This site asks a binder to cover exposed hydrophobic side chains on several helices while accommodating the charged groups and loop backbone around them. The target is a DUF115 domain-containing protein from Actinomycetes, possibly just one domain of it, and the binder is a 118-residue nanobody. All structures and outcomes here are computed rather than measured, so read every effect on binding as a prediction.

Target sequence: MEVNDFYWYSRQITDQLAPKISPKYRPIVLASGGAGAWDLAIPILVGALSKEDVVITTAEKDALRELMEFRREPLTYLEQIRTSD

Starting nanobody: EVQLVESGGGLVQPGGSLRLSCAASDYTIIFNLMGWYRQAPGKGREFVAAISYGGRTVYADSVKGRFTISRDNSKNTVYLQMNSLRAEDTAVYYCAALTWISSFELYWGQGTQVTVSS

Predicted structure:
Amino acid sequence: MEVNDFYWYSRQITDQLAPKISPKYRPIVLASGGAGAWDLAIPILVGALSKEDVVITTAEKDALRELMEFRREPLTYLEQIRTSD
Amino acid sequence: EVQLVESGGGLVQPGGSLRLSCAASDYTIIFNLMGWYRQAPGKGREFVAAISYGGRTVYADSVKGRFTISRDNSKNTVYLQMNSLRAEDTAVYYCAALTWISSFELYWGQGTQVTVSS
Repeated sequence: MEVNDFYWYSRQITDQLAPKISPKYRPIVLASGGAGAWDLAIPILVGALSKEDVVITTAEKDALRELMEFRREPLTYLEQIRTSD
Repeated sequence: EVQLVESGGGLVQPGGSLRLSCAASDYTIIFNLMGWYRQAPGKGREFVAAISYGGRTVYADSVKGRFTISRDNSKNTVYLQMNSLRAEDTAVYYCAALTWISSFELYWGQGTQVTVSS
């Protein structure tokens, strides 16, 4: 994965999943992404999804895993997220 | 127990300036993000600005160019310099601190009133 792919996929998954998290976390995620700070936005998005028990698809979880691994972020919160399929 | 203590709010005329401060009580917690939200009467809580532990800043579009966020990691303190204040900036300003190192936890302050009125 190249850095430009990281930015593009981070934006796509954030646009798709941010509506599923509450107003408590959504503005921080969206503002971070809008400023190009995907290294901030993605871990916050993953943490919020886990904390709020949001159910996502396996494809969505796999996309987030790839982004987290690109950043060498811990996968602890990601692995707690339940999938619908 | 983590407490966030805000200060610096008050009454100011349009075009004026205020500087908000917020200190976290527990120096053993590293906050990946500290920042500010605000809530005007009858409205939802709105993101204002945040700053990462490494100094990366994020601003809401409505405050870019007028507000500057900074932090002092040795004091677990975040600051918001608010310049060119407008009536629409009137709100209760809440400090927020977020960590995701050992656990994902978000902490809120009690709020400080900022009123911009002629």

Numbering runs sequentially along each chain, with no antibody scheme. At the start, the nanobody's CDR3 lies against target L40, I44, K51 and Y77, its CDR2 reaches A31, S32 and D39, and its framework meets K24 and P27. Each round modifies the working design, meaning the best one so far.

Round 1 makes W100Y in CDR3, and the modelled interaction gets stronger. Tryptophan lies against target L40 and I44, whereas tyrosine keeps I44 and trades L40 for P43. Binder R56 picks up the contact with L40. The smaller ring may settle better in this version of the loop, and W100Y enters the working design.

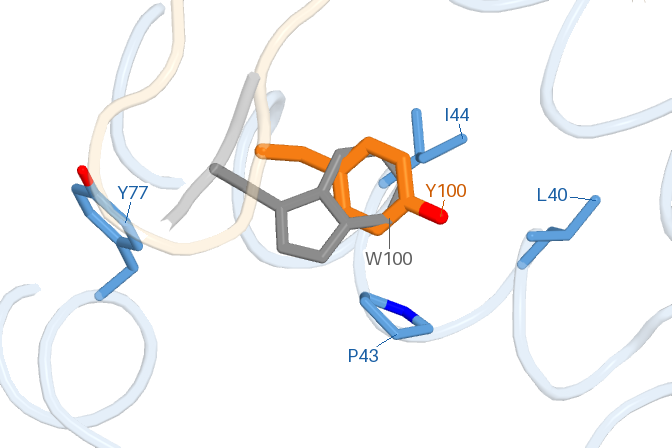
W100Y beside target L40, P43, I44 and Y77, with the old side chain gray, the new one orange and target residues blue. Throughout, dashed lines are the polar contacts of just the one model drawn; the text follows the consensus of the predictions, so the two can differ.

Round 2 tries S52T/R56N/F104L, which is predicted to bind far worse. In CDR2, T52 loses serine's contact with target L40, and the short, neutral N56 gives up A37, L40 and the salt bridge to D39. In CDR3, leucine still reaches target Y25, G47 and A48 but loses I44 and Y77. New contacts, including binder L33 and V58 against L40, evidently fail to compensate. The blame cannot be divided, and all three are dropped.

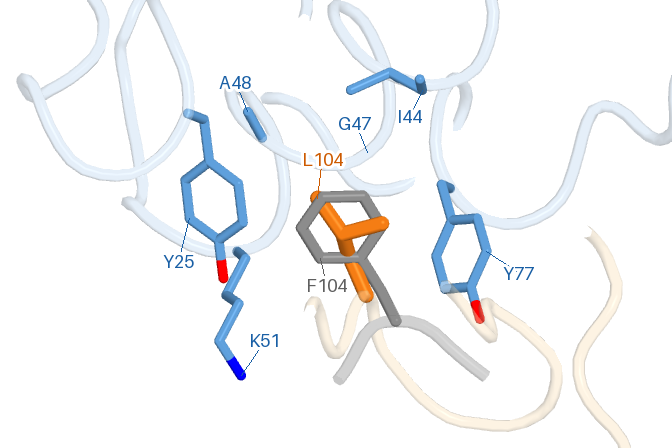
F104L with target Y25, I44, G47, A48, K51 and Y77.

Round 3 tests I101G in CDR3, and predicted binding stays about the same. Either residue only grazes target Y77, although neighbouring binder S102 gains a backbone hydrogen bond to it. The isoleucine side chain seems to contribute little, and the working design is unchanged.

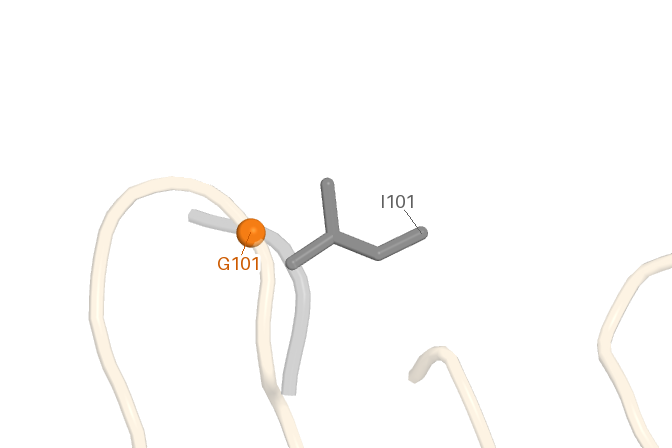
I101G, with no target residue close enough to draw.

With R56H/V58Y/E105Q in round 4, the modelled interaction gets much weaker. The CDR2 tyrosine covers more than valine, adding target A35, A37 and L40 to A31 and S32. However, H56 makes no lasting contact, and Q105 in CDR3 only brushes target K51. Both salt bridges, to D39 and K51, are gone, which plausibly outweighs the added surface. The set is discarded.

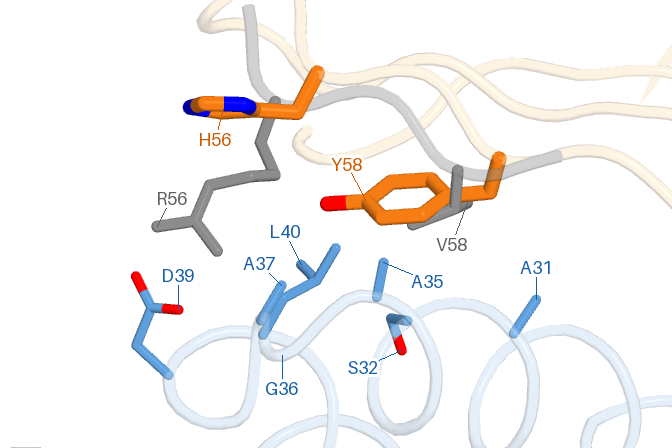
V58Y and R56H near target A31, S32, A37, D39 and L40.

Round 5 brings V58T/F104Y/E105K, and the design is predicted to bind far worse. No reliable bound arrangement emerges, so there are no new contacts to read. Chemically, the substitutions put a hydroxyl at the CDR2 contact with target A31 and S32, add another to the ring beside Y25 and I44, and set a positive charge opposite K51. Any of these could hurt, and none is kept.

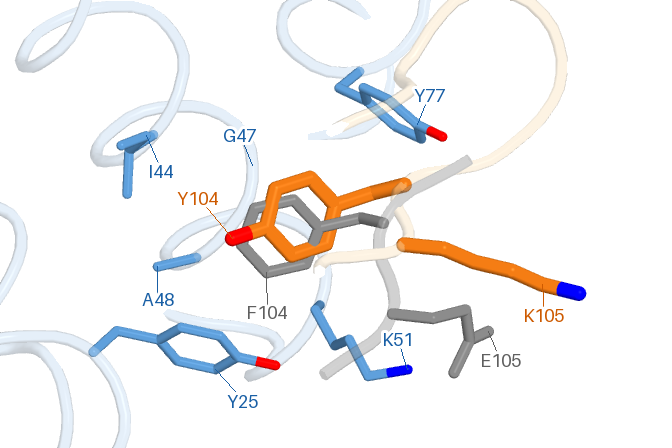
F104Y and E105K with target Y25, I44, K51 and Y77.

Round 6, R56K/Y100M/F104M, gives a weaker modelled interaction. Lysine preserves the salt bridge to target D39 but loses L40. M100 keeps P43 and I44 and adds Y77, while M104 loses its side-chain contacts with I44, K51 and Y77. A flexible chain may fill that last space less well than a flat ring, though the three effects are entangled. The working design stays.

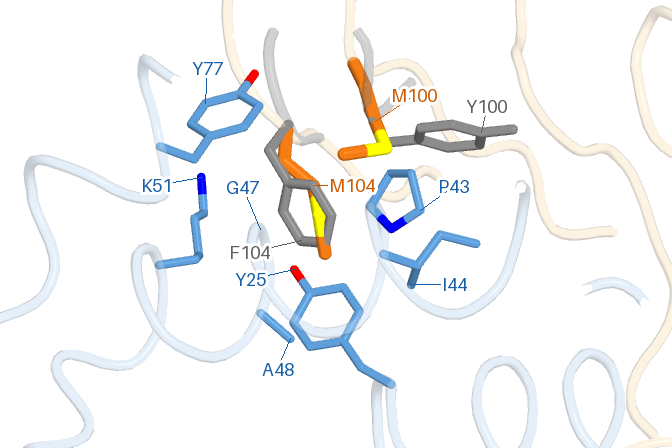
F104M and Y100M among target Y25, P43, I44, K51 and Y77.

Round 7 makes F104I alone, and it is predicted to bind worse. Isoleucine still meets target Y25, I44, G47 and K51, but loses A48 and both the side-chain contact and backbone hydrogen bond with Y77. This isolated comparison suggests that being hydrophobic is not enough here, and that phenylalanine's shape and reach matter. F104 remains.

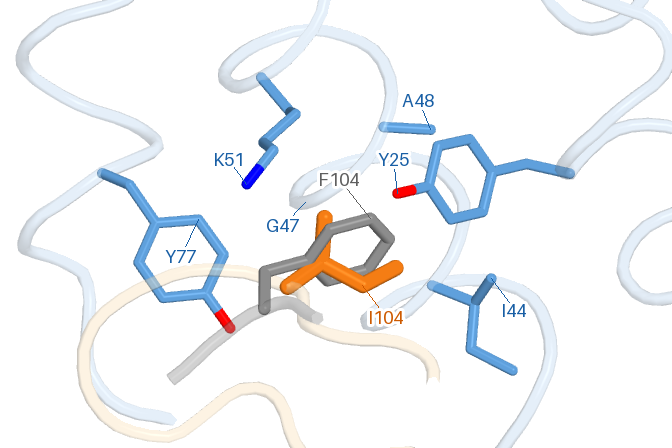
F104I with target Y25, I44, G47, A48, K51 and Y77.

In round 8, Y100W/I101G/S102N makes the modelled interaction stronger. The returning tryptophan now spans target L40, P43 and I44 together. G101 and N102 each form a backbone hydrogen bond to Y77, which their predecessors only skimmed, while framework Y37 loses target I28. Since tyrosine does better in round 1, the preferred ring apparently depends on its neighbours, and glycine's flexibility may help the larger one fit. All three are carried forward, with no single one credited.

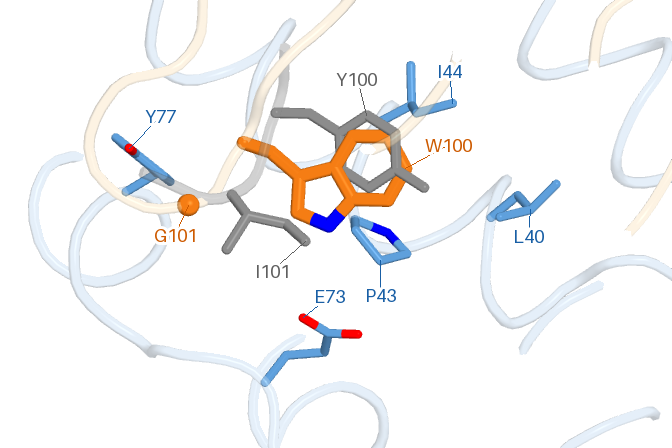
Y100W and I101G near target L40, P43, I44, E73 and Y77.

Round 9 tries I30T in CDR1, with essentially no change in predicted binding. Neither side chain holds a contact with the target, so the switch to a polar residue has little to act on. It is not adopted.

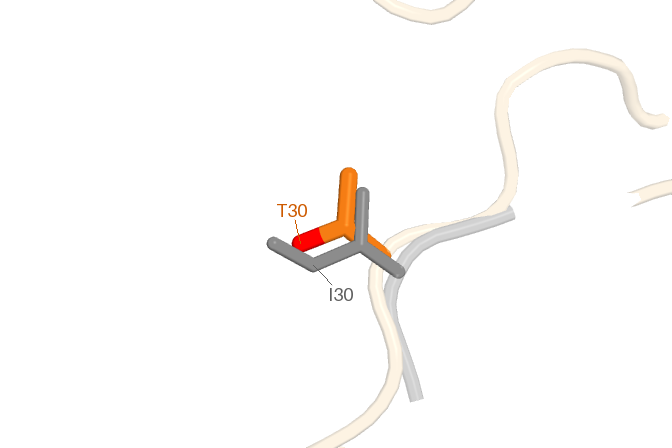
I30T, with no target residue near enough to show.

Round 10 places T57P in CDR2, and the modelled interaction holds about level. Neither threonine nor proline engages the target, though adjacent binder R56 loses its contact with L40. The loop seems to tolerate the more rigid backbone, but the working design keeps T57.

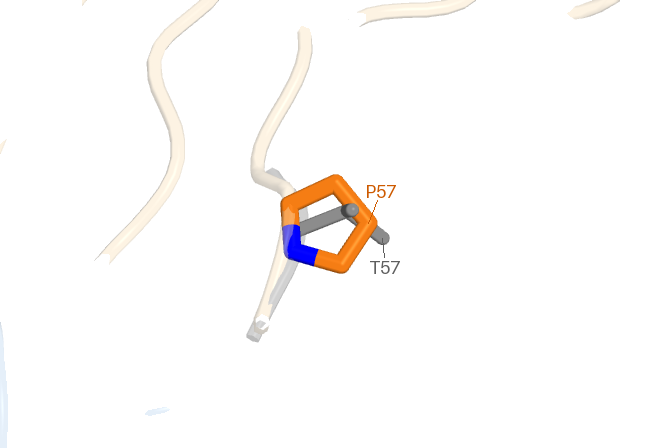
T57P, with no target residue within drawing distance.

Round 11 combines S52V/L98F/G101S and is predicted to bind far worse. In CDR3, F98 adds target I28 to leucine's contact with I44, and S101 loses the backbone hydrogen bond to Y77. In CDR2, V52 hardly reaches L40. The whole nanobody shifts: its L33 and F47 lose I28, R56 loses A37, and Y37 gains I28 and S32. The bulkier F98 may be displacing its neighbours, but it is not tested alone. The set is rejected.

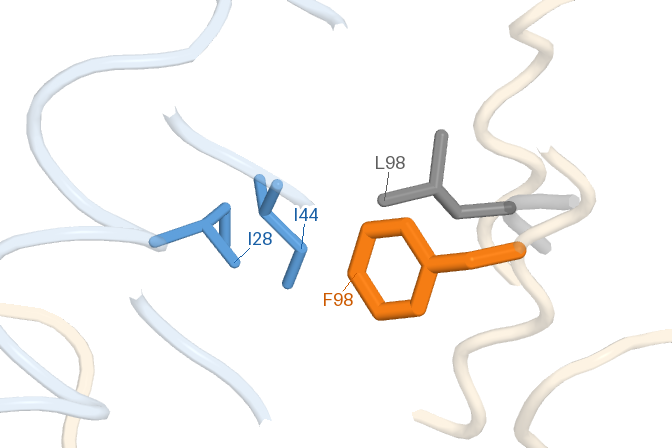
L98F beside target I28 and I44.

For R56Q/L98P/F104V in round 12, the modelled interaction gets much weaker, and no dependable complex is obtained. Glutamine removes the charge facing target D39, proline constrains the CDR3 backbone near I44, and valine is much smaller than the ring between Y25 and Y77. These are possible explanations only, and nothing carries over.

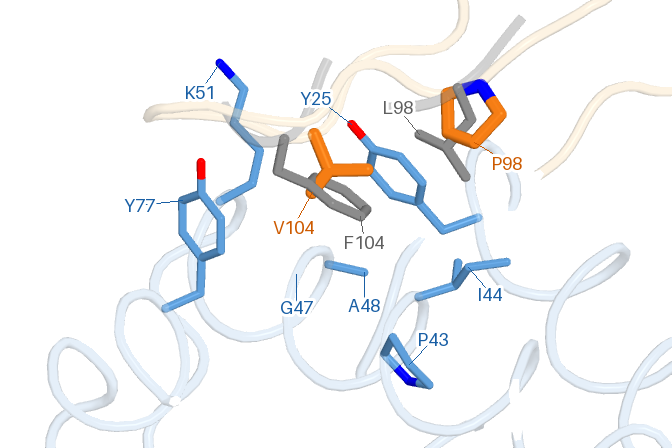
F104V and L98P with target Y25, P43, I44, K51 and Y77.

Round 13 introduces S103E in CDR3, and predicted binding hardly moves. Serine's backbone hydrogen bond to target Y77 disappears, and glutamate finds no regular partner. That bond looks dispensable, although S103 stays in the working design.

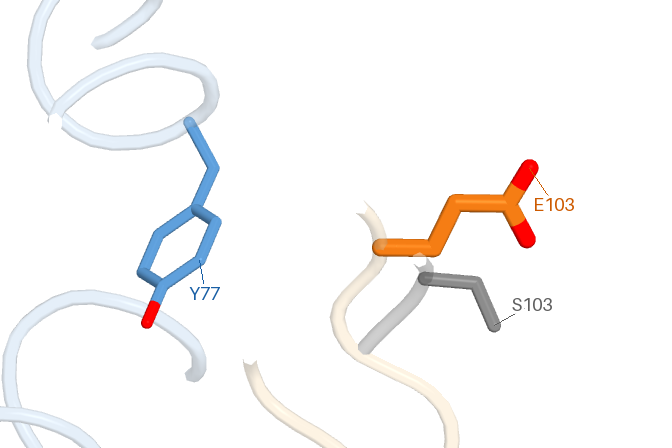
S103E next to target Y77.

Round 14 changes the preceding residue with N102T, leaving the modelled interaction much as it is. Threonine lacks asparagine's backbone hydrogen bond to target Y77 and makes no other persistent contact. Other CDR3 contacts with Y77 may be sufficient. The substitution is set aside.

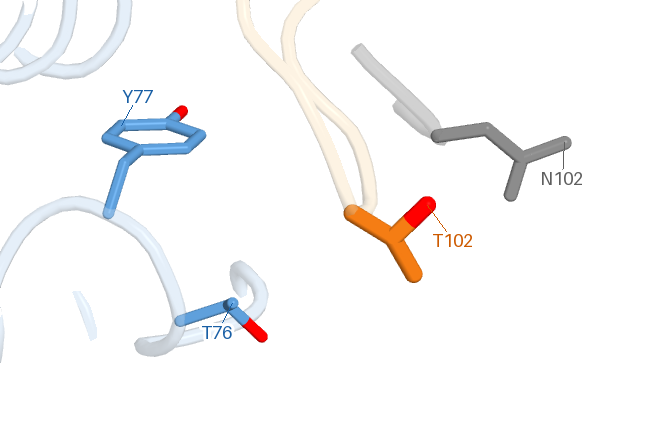
N102T near target T76 and Y77.

Round 15 tests I30T/T57P/N102Y, which is predicted to bind about as well as the working design. T30 and P57 make no lasting target contact, and binder R56 again loses L40. Y102 retains the backbone hydrogen bond to target Y77, but its ring adds no contact, which may explain the even result. None is taken up.

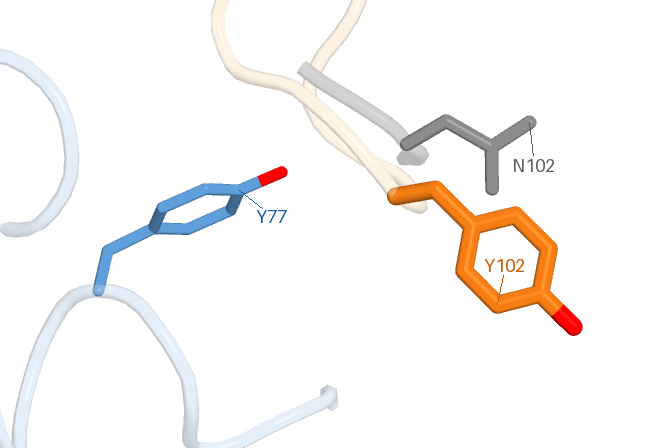
N102Y beside target Y77.

With Y53R/G55L/G101P in round 16, predicted binding is roughly unchanged. The two CDR2 positions stay out of the interface before and after. P101 keeps the backbone hydrogen bond to target Y77 and adds a contact with P74, for no net benefit. Tolerance of proline suggests that glycine's flexibility is not essential here. The working design stands.

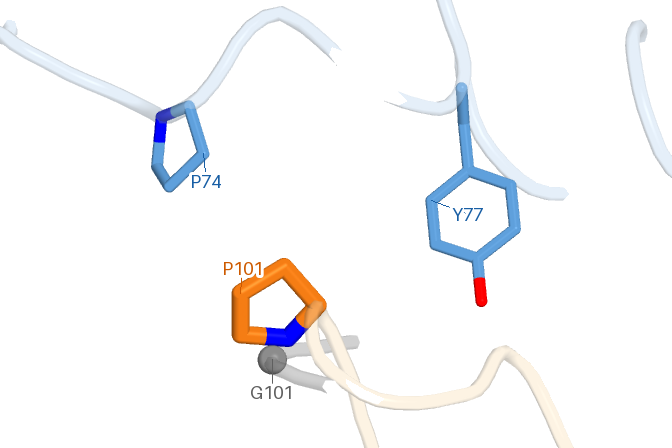
G101P with target P74 and Y77.

Round 17 makes T57P/L98I/N102Y, and the modelled interaction gets stronger. P57 has no target contact, I98 gives up leucine's contact with I44, and Y102 swaps its backbone hydrogen bond to Y77 for a glancing approach to T76. Binder W100 gains a backbone hydrogen bond to Y77 as S103 loses one, while R56 loses L40 and F104 loses A48. These contacts do not explain the gain. The other two substitutions are neutral alongside I30T in round 15, which hints that L98I helps shape CDR3, but it is never isolated. All three are kept.

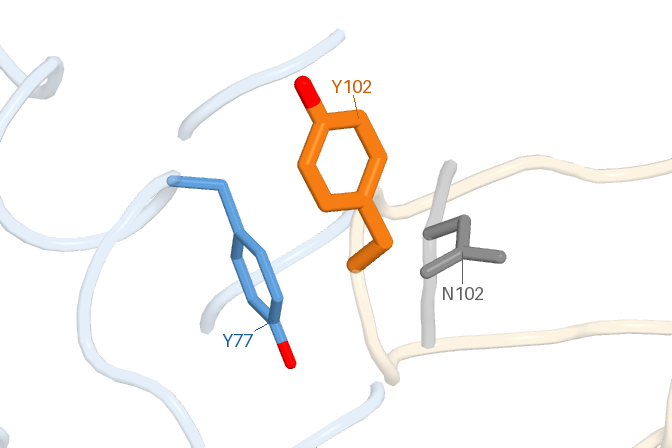
N102Y shown with target Y77.

The round 17 design is the best overall. It differs from the start by T57P/L98I/I101G/S102Y, has a confidently modelled interface and is predicted to bind far better.

Final nanobody: EVQLVESGGGLVQPGGSLRLSCAASDYTIIFNLMGWYRQAPGKGREFVAAISYGGRPVYADSVKGRFTISRDNSKNTVYLQMNSLRAEDTAVYYCAAITWGYSFELYWGQGTQVTVSS

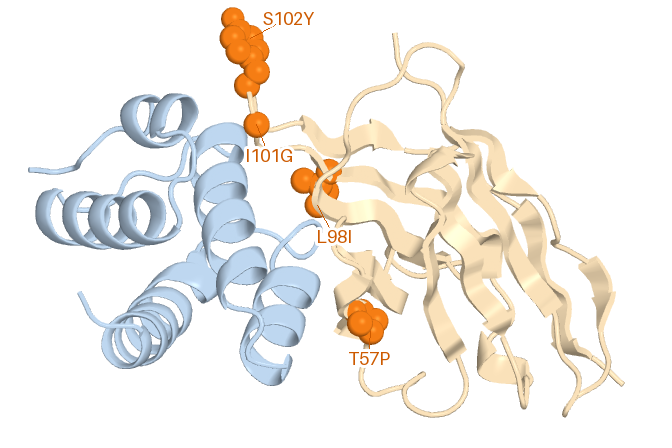
The whole final complex, with the target pale blue, the binder pale orange and side chains that differ from the start as orange spheres.

For this target, the predictions favor two aromatic anchors in CDR3. Binder F104 lies among target Y25, I44, G47, K51 and Y77, and every design replacing it fares worse, though only isoleucine is tested alone. Position 100 suits a large ring matched to its loop: the final W100 covers L40, P43, I44 and Y77 and hydrogen bonds to E73.

They also favor keeping complementary charges, with binder R56 opposite D39 and E105 opposite K51, although that evidence comes from combined substitutions. Small S52 and V58 sit against L40 and the A31/S32 patch respectively. Binder L33, Y37, F47 and L106 complete the interface over target K24 to A31 and are never varied.

The things to avoid are replacing F104, neutralizing or reversing either charge, and probably putting phenylalanine or proline at 98, where the best design has isoleucine. Binder positions 30, 53, 55, 57 and 101 to 103 are more tolerant, and extra contacts alone do not reliably improve predicted binding.